A site built mostly from beta strands poses a twofold chemical problem: exposed backbone groups need hydrogen-bond partners, while the mixed polar and nonpolar side chains beside them need a complementary surface. The target here was a DUF3224 domain-containing protein from Acidobacteriota, and the binder was a 67-residue minibinder. No design was made or assayed; structures and binding outcomes alike were computed.

Target sequence: MNKQITVPFQVTLWDLKPFDETPDNPTLSRGTVKKTFDGEFKGESVGEILMYSAVNGSAGYTIMDKVSGELRGRAGSFVIMHGATHTPEETSRAGGIIAPNSGTGELRGISGTVEFKSDENGKSIILDFAFADEN

Starting binder: MFEELEKKLRERFSDEEAEKILNAYRDLAKKYGLGGNNVEFVIAMAKKFKNAEELIKAMRGIFDMPI

Computed backbone of the complex, before any changes:
């Protein structure tokens, strides 16, 4: 059975560079995002992000995000694949998956899903995870 | 650090509008670690908007996403 935790994080680097500025098209950009996590998971992440930005204010992203640190006493790393969209009317649900077989060290065998939240109190990740070596 | 961004914004907007955009970007940069490499990104965004308020709203919408 999966366990669920909520972990606050801060974005410590968000570097973007456009790679497609074709007129009348959304702008496409790529870059790096770094995060620090301080909670039941404590560590950092470094991810490669792709974004689109439309003239009406809509935007969206996808990230290949390597997370490293300690999760409830288990040290190691794993990969999250996640994304979201935003329109002037609403922000989509932000989330994705823990990449299968991406866990290292004591995090080997981790699986699950993720959701990301942003509000006036800051950003947080909701991890819904399990380990293959646990019954 | 923001000198090149300010110069390019003043080429496209009035001094008053450029200052509003620059102040908004400074706030976002402090909050999210936006560096000097984002100048090309912000200018790319600015080319698609002629109104400072719409550009600022778009930037905030992008950087405030849950990511």
């Amino acid at each position: 059975m999966n366990k669920q935790i909520t972990v606050p994080f801060q974005v410590t680097l968000w570097d973007l560079k456009p790679f497609d500025e074709t007129p009348d098209n959304p702008t496409l950009s790529r870059g790096t995002v770094k995060k620090t996590f301080d909670g039941e998971f404590k560590g950092e992440s470094v991810g490669e992000i792709l974004m689109y930005s439309a003239v009406n204010g809509s935007a969206g992203y996808t990230i290949m995000d390597k997370v490293s640190g300690e999760l409830r006493g288990r040290a190691g790393s794993f990969v999250i694949m996640h994304g979201a969209t935003h329109t002037p009317e609403e922000t989509s649900r932000a989330g994705g998956i823990i990449a299968p077989n991406s866990g290292t060290g004591e995090l080997r065998g981790i699986s699950g899903t993720v959701e990301f939240k942003s509000d006036e109190n800051g950003k947080s990740i909701i991890l819904d995870f399990a380990f293959a070596d646990e019954n | 650090m923001f000198e090149e961004l300010e110069k390019k914004l003043r080429e496209r907007f009035s001094d008053e509008e450029a200052e509003k955009i620059l102040n908004a970007y400074r706030d976002l940069a402090k909050k999210y670690g936006l560096g000097g490499n984002n100048v090309e990104f912000v200018i790319a965004m600015a080319k698609k908007f002629k109104n400072a308020e719409e550009l600022i709203k778009a930037m905030r919408g992008i950087f405030d996403m849950p990511i």

Initially, binder Y32, G33 and N38 hydrogen-bonded to the backbone of target W14. The binder's third helix ran past target L16, P18 and V55, and its C-terminal I67 rested among target W14, V33, I49, Y61 and I63. Each round introduced substitutions into the incumbent, the best design up to that point.

After Y32->R, F41->L and K48->R in round 1, the binder showed a loss in predicted affinity relative to the starting design. R32 gave up the tyrosine's packing against target V11, W14 and K123 and placed a positive charge near that lysine. This may have outweighed the new contacts of L41 with target P18 and of R48 with target E21.

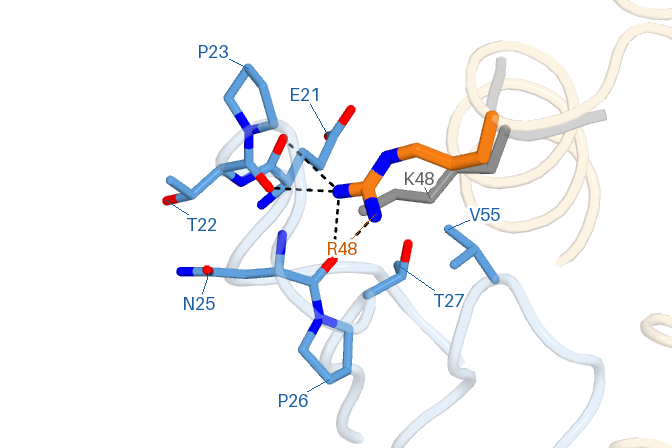
K48->R is shown near target E21, T22, N25 and V55, with the old side chain gray, the new one orange and target residues blue. Throughout, dashed lines are the polar contacts of just the one model drawn; only those that persist from model to model count as bonds in the text.

As for Y32->N, G33->I and A44->H in round 2, the binder ended up binding worse in the prediction. N32 still touched target W14 but lost its backbone bond there and its reach to target V11 and K123. I33 met target T12 and H44 met target T27, apparently too little compensation.

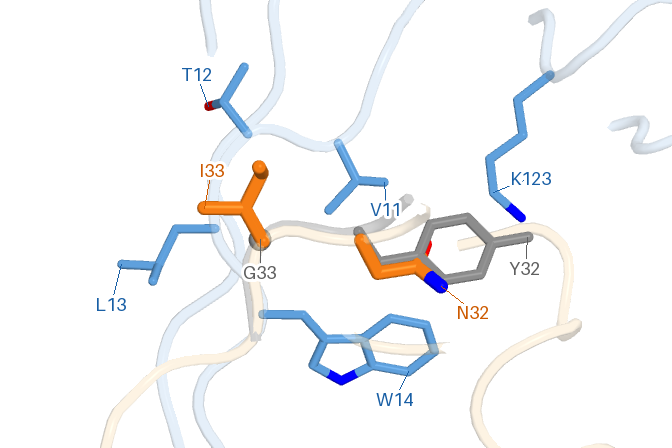
Y32->N and G33->I are shown with target V11, T12, W14 and K123.

In round 3, M45->S with I62->M was predicted to be strongly detrimental to binding. S45 formed a hydrogen bond to target S53, while M62 kept target M51 but lost target A59. Replacing a methionine with a small polar residue may also have loosened the binder's own packing.

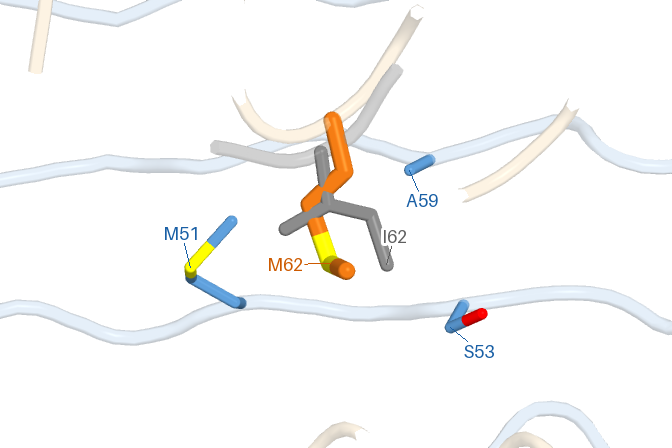
I62->M is shown with target M51, S53 and A59.

After K48->R and M65->Y in round 4, computed affinity fell below that of the incumbent. R48 exchanged packing on target V55 for a hydrogen bond to target T27, and Y65 exchanged target A59 for a bond to the backbone of target H86. Both traded nonpolar contact for polar bonds, which must compete with water.

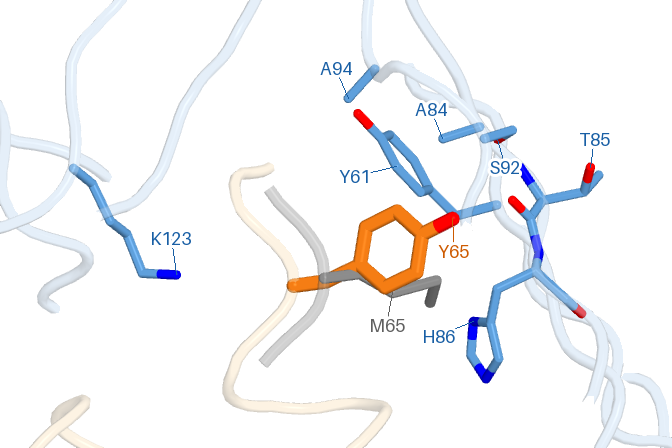
M65->Y is shown with target Y61, H86 and K123.

With A44->R and K48->R in round 5, the modelled binder bound worse. R44 formed a salt bridge with target E21, which alanine had merely touched, and R48 again left target V55. Binder E40 and F41 lost contact with target P18 and S29, respectively, suggesting a less well-seated helix.

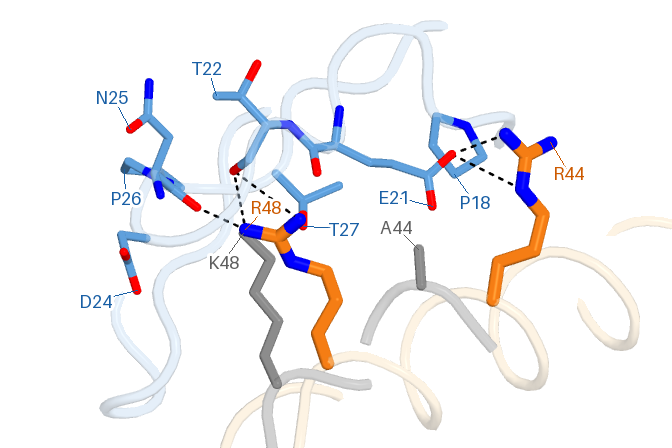
K48->R and A44->R are shown with target P18, E21, N25 and T27.

In round 6, N23->D with N38->T was predicted to benefit binding, and both were carried forward. T38 kept the asparagine's bond to the backbone of target W14 and engaged that of target L16 through both its hydroxyl and its main chain. Binder G35 and G36 also gained backbone bonds to target W14 and D15, respectively. Binder position 23 made no lasting contact in either form, so closer pairing around T38 was the likelier explanation, although the two were not separated.

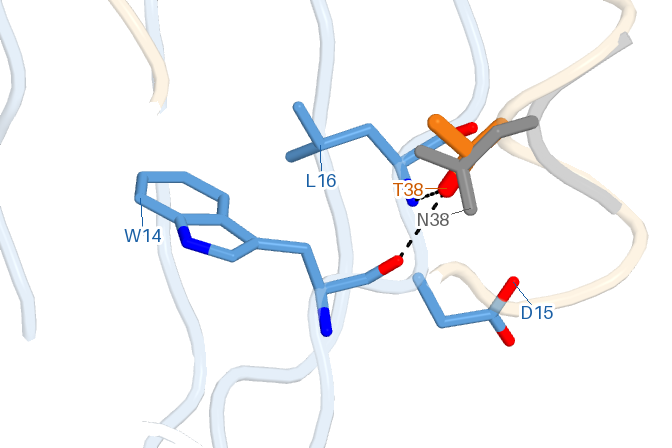
N38->T is shown with target W14, D15 and L16.

After G61->N and M65->E in round 7, the binder showed a large loss in predicted affinity against the new incumbent. N61 settled against target H86, but E65 lost the methionine's contact with that residue. The glutamate stayed beside target Y61, where shielding a carboxylate from water was probably costly.

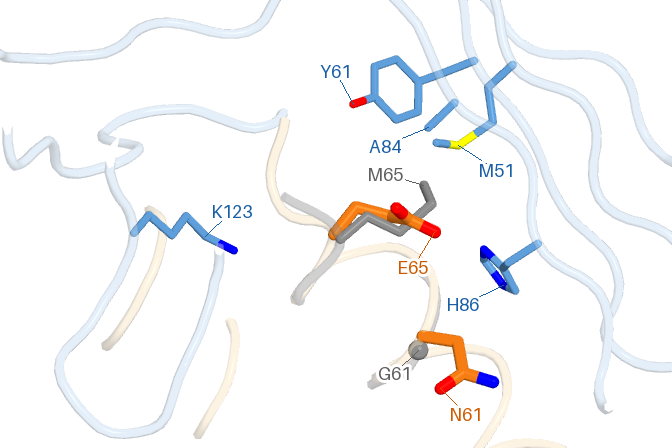
M65->E and G61->N are shown with target Y61, H86 and K123.

As for L34->A and K48->I in round 8, predicted binding ended up far worse. L34 had only grazed target L13 and W14, whereas K48 had hydrogen-bonded to target N25 and T27, which an isoleucine side chain cannot do. The variant could not be placed reliably on the target, so its contacts offered no explanation.

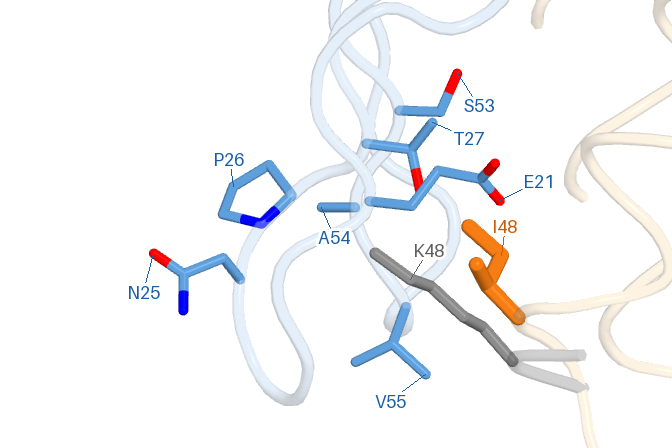
K48->I is shown with target N25, T27 and V55.

In round 9, A18->V, F49->P and I67->V were together computed to be detrimental. Binder position 18 stayed clear of the target, and P49 lost the phenylalanine's contact with target V55. The smaller V67 retained target W14 and Y61 while trading target V33 for I63. The salt bridge between binder E40 and target K17 also disappeared, leaving several possible causes.

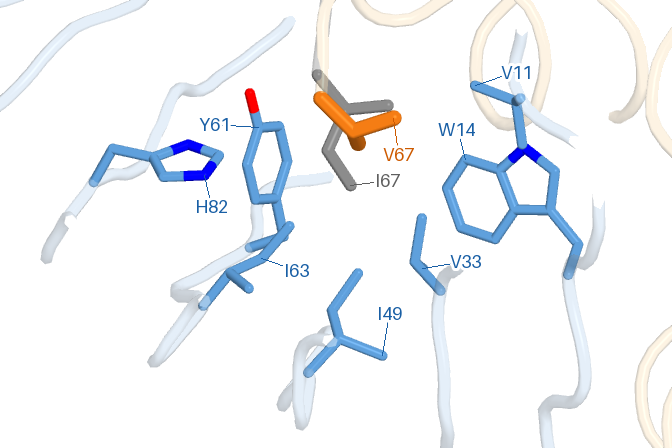
I67->V is shown with target W14, V33, Y61 and I63.

After G36->E and I67->F in round 10, the binder showed a large gain in predicted affinity and became the incumbent. F67 lay against target W14 and Y61, reached target I49 in place of V33, and added a backbone bond to target Y61. E36 simply kept the glycine's backbone bond to target D15. A phenyl ring plausibly suited this aromatic pocket better than isoleucine, although glutamate may also have stabilized the start of its helix.

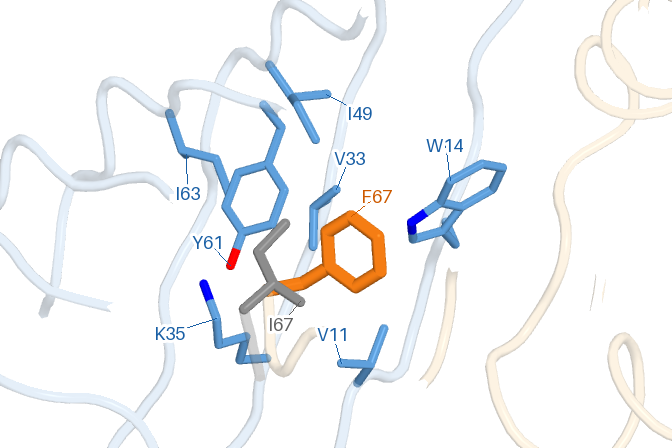
I67->F is shown with target W14, K35, I49 and Y61.

With D64->E and F67->W in round 11, the modelled binder bound about as well as before, and neither substitution was kept. W67 added target V33 and M51 to the phenylalanine's contacts, while E64 traded packing on target H86 for a backbone bond to target S118. The pocket seemed to accept a larger ring, but the extra contact brought no net advantage in this pair.

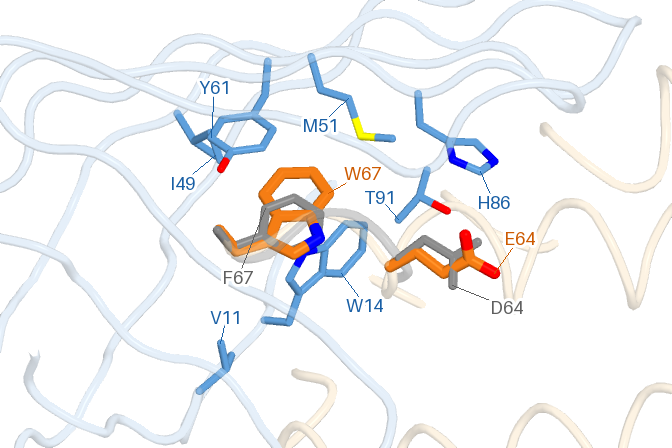
F67->W and D64->E are shown with target W14, M51, Y61 and H86.

In round 12, F41->W, F49->E and F67->M were predicted to be strongly detrimental. W41 left target W14, S29 and M51 for target L16, P18 and S53, and E49 set a charge against nonpolar target V55. M67 lost target I49 and the backbone bond to target Y61. Any of these changes could have weakened the hydrophobic interface.

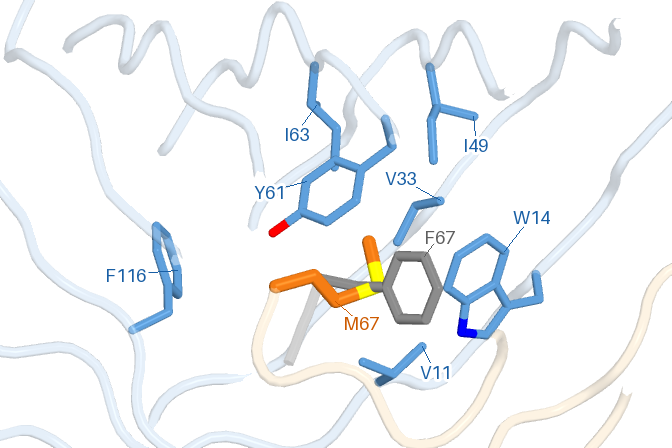
F67->M is shown with target W14, V33, I49 and Y61.

After N37->H, M45->L and R60->F in round 13, computed affinity rose, and all three entered the incumbent. H37 reproduced the asparagine's contacts with target D15 and K17, L45 just brushed target S53, and F60, like the arginine, made no persistent contact. Binder K48 and P66 gained packing on target T27 and Y61, respectively, but the contacts did not clearly explain the improvement.

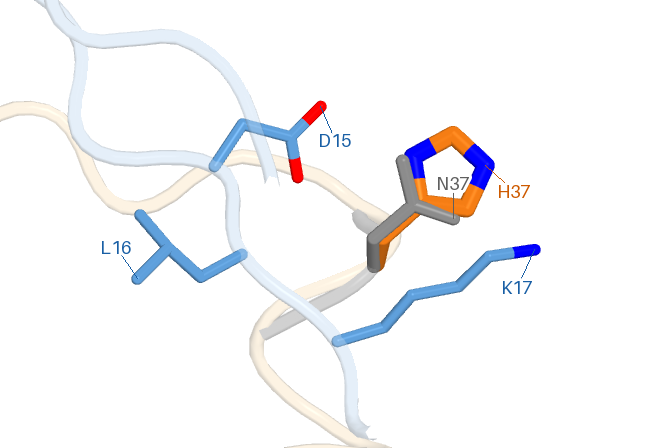
N37->H is shown with target D15, L16 and K17.

As for K47->Y and P66->W in round 14, the binder ended up binding far worse in the prediction. Y47 forfeited a salt bridge with target E21. W66 left the proline's place against target A94 and F116 for target M51 and A84, while binder T38 and F41 stopped packing against target W14. The bulky indole may have displaced other parts of the interface.

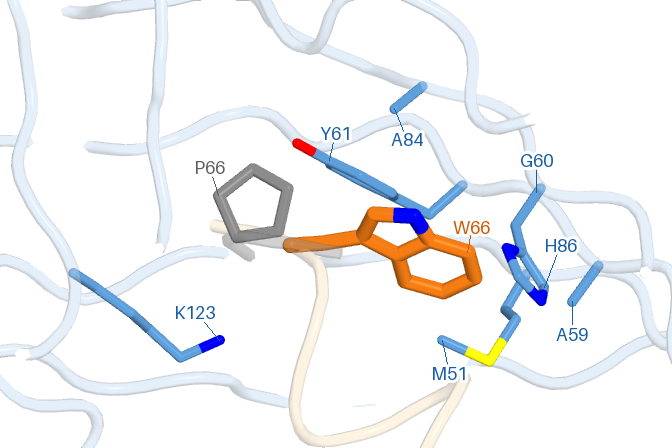
P66->W is shown with target M51, Y61, A84 and K123.

In round 15, L45->I with F67->Y was computed to be detrimental. I45 skimmed target S53 as leucine had, and Y67 kept the phenylalanine's contacts while adding target I63. However, binder Y32 and T38 lost their main-chain pairing with target W14 and L16. A hydroxyl in a largely nonpolar pocket, or a beta-branched residue in the helix, could have been responsible.

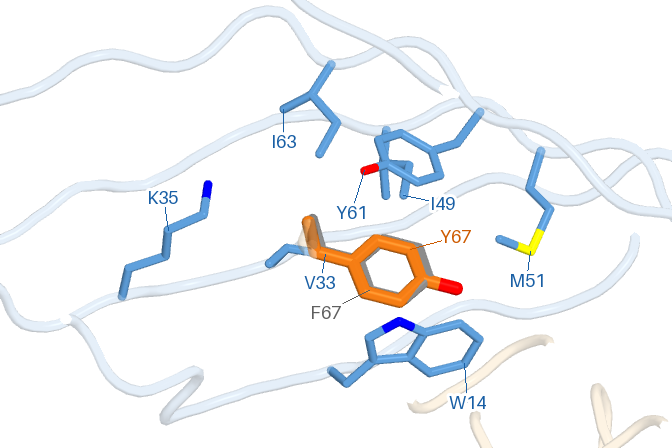
F67->Y is shown with target W14, I49, Y61 and I63.

After G35->A and A58->S in round 16, the binder showed a loss in predicted affinity. S58, like alanine, scarcely reached target G57. A35 kept its bond to target W14 and leaned on target D15, but binder E36 and H37 lost their backbone bonds to that aspartate. Even a methyl group may have crowded this close approach between the chains.

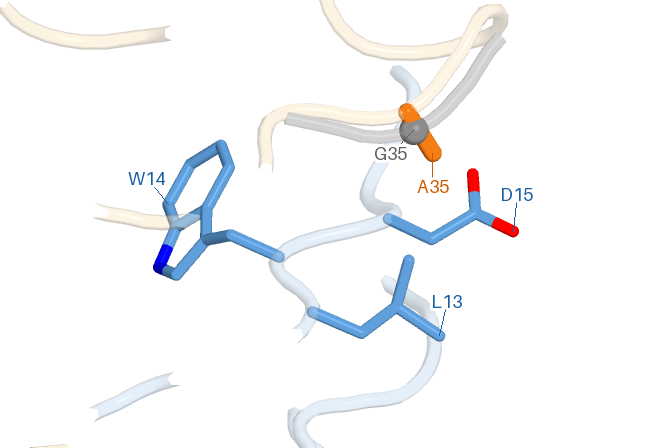
G35->A is shown with target L13, W14 and D15.

With G35->E, K48->M and G61->Q in round 17, the modelled binder bound far worse. E35 spread across target L13, W14 and D15, and binder E36 again lost its backbone bond. M48 retained nonpolar contacts but not the lysine's hydrogen bonds to target N25 and T27. New side-chain contact between Q61 and target H86 apparently did not offset these losses.

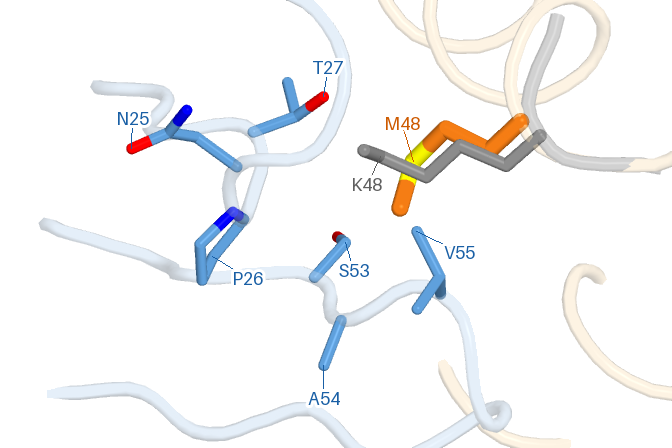
K48->M is shown with target N25, T27, A54 and V55.

In round 18, G33->Y, L34->K and I62->W were predicted to be strongly detrimental. Binder positions 32, 33 and 35 all lost their backbone bonds to target W14. Instead, K34 paired with target V11 and binder E36 with target T12 and W14, suggesting that the loop had slipped along the strand. W62, despite its size, touched only target M51, as isoleucine had.

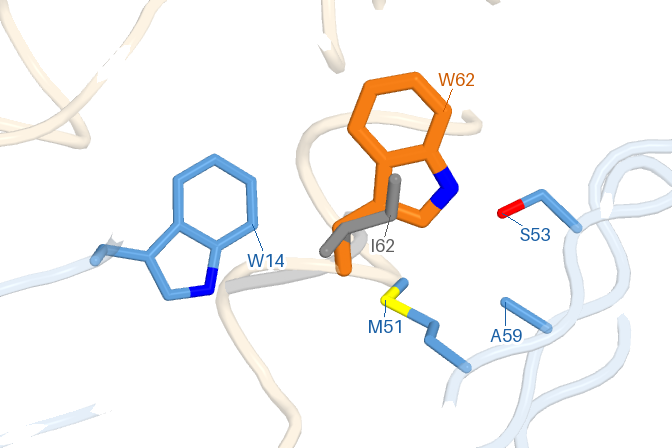
I62->W is shown with target W14, M51, S53 and A59.

After A44->V, F49->L and F67->I in round 19, computed affinity fell sharply. V44 extended its reach from target P18 to E21 and T27, and L49 engaged target V55 more fully, but binder E40 came near the like-charged target E21. I67 lost target I49 and M51 and the backbone bond to target Y61, consistent with the phenyl ring being the better fit.

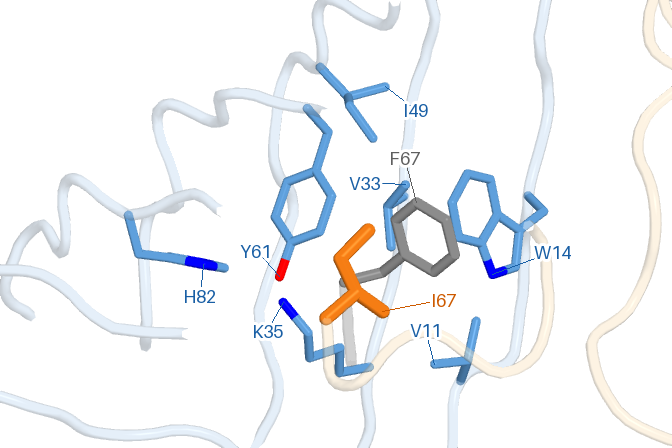
F67->I is shown with target W14, V33, I49 and Y61.

The best design overall came from round 13 and carried N23->D, G36->E, N37->H, N38->T, M45->L, R60->F and I67->F. It was predicted to bind far better than the starting design, through a confidently modelled interface.

Final binder: MFEELEKKLRERFSDEEAEKILDAYRDLAKKYGLGEHTVEFVIALAKKFKNAEELIKAMFGIFDMPF

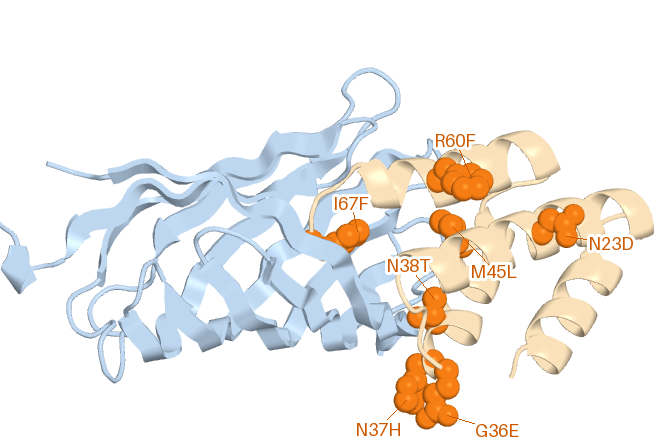
The final complex is shown with the target pale blue, the binder pale orange and the side chains that differ from the start as orange spheres.

Taken together, the predictions favored a binder that paired its backbone closely with target W14 to L16 and filled the neighboring aromatic pocket. Because substitutions always came in groups, preferences at single positions remained inferences. Along the strand, the favored binder had an aromatic Y32, glycines at 33 and 35, and a small hydroxyl-bearing T38. In the pocket lined by target W14, I49, M51 and Y61, it had phenylalanine at 67, with tryptophan apparently tolerated. Nonpolar binder F41, I62 and M65 and a compact P66 extended the packing, while binder K47 paired with target E21 and K48 bonded to target N25 and T27. The predictions disfavored designs with side chains in place of the loop glycines, positive charge near target K123, a carboxylate at binder position 65, bulk at 66 or a replacement for the lysine at 48, even when new contacts formed.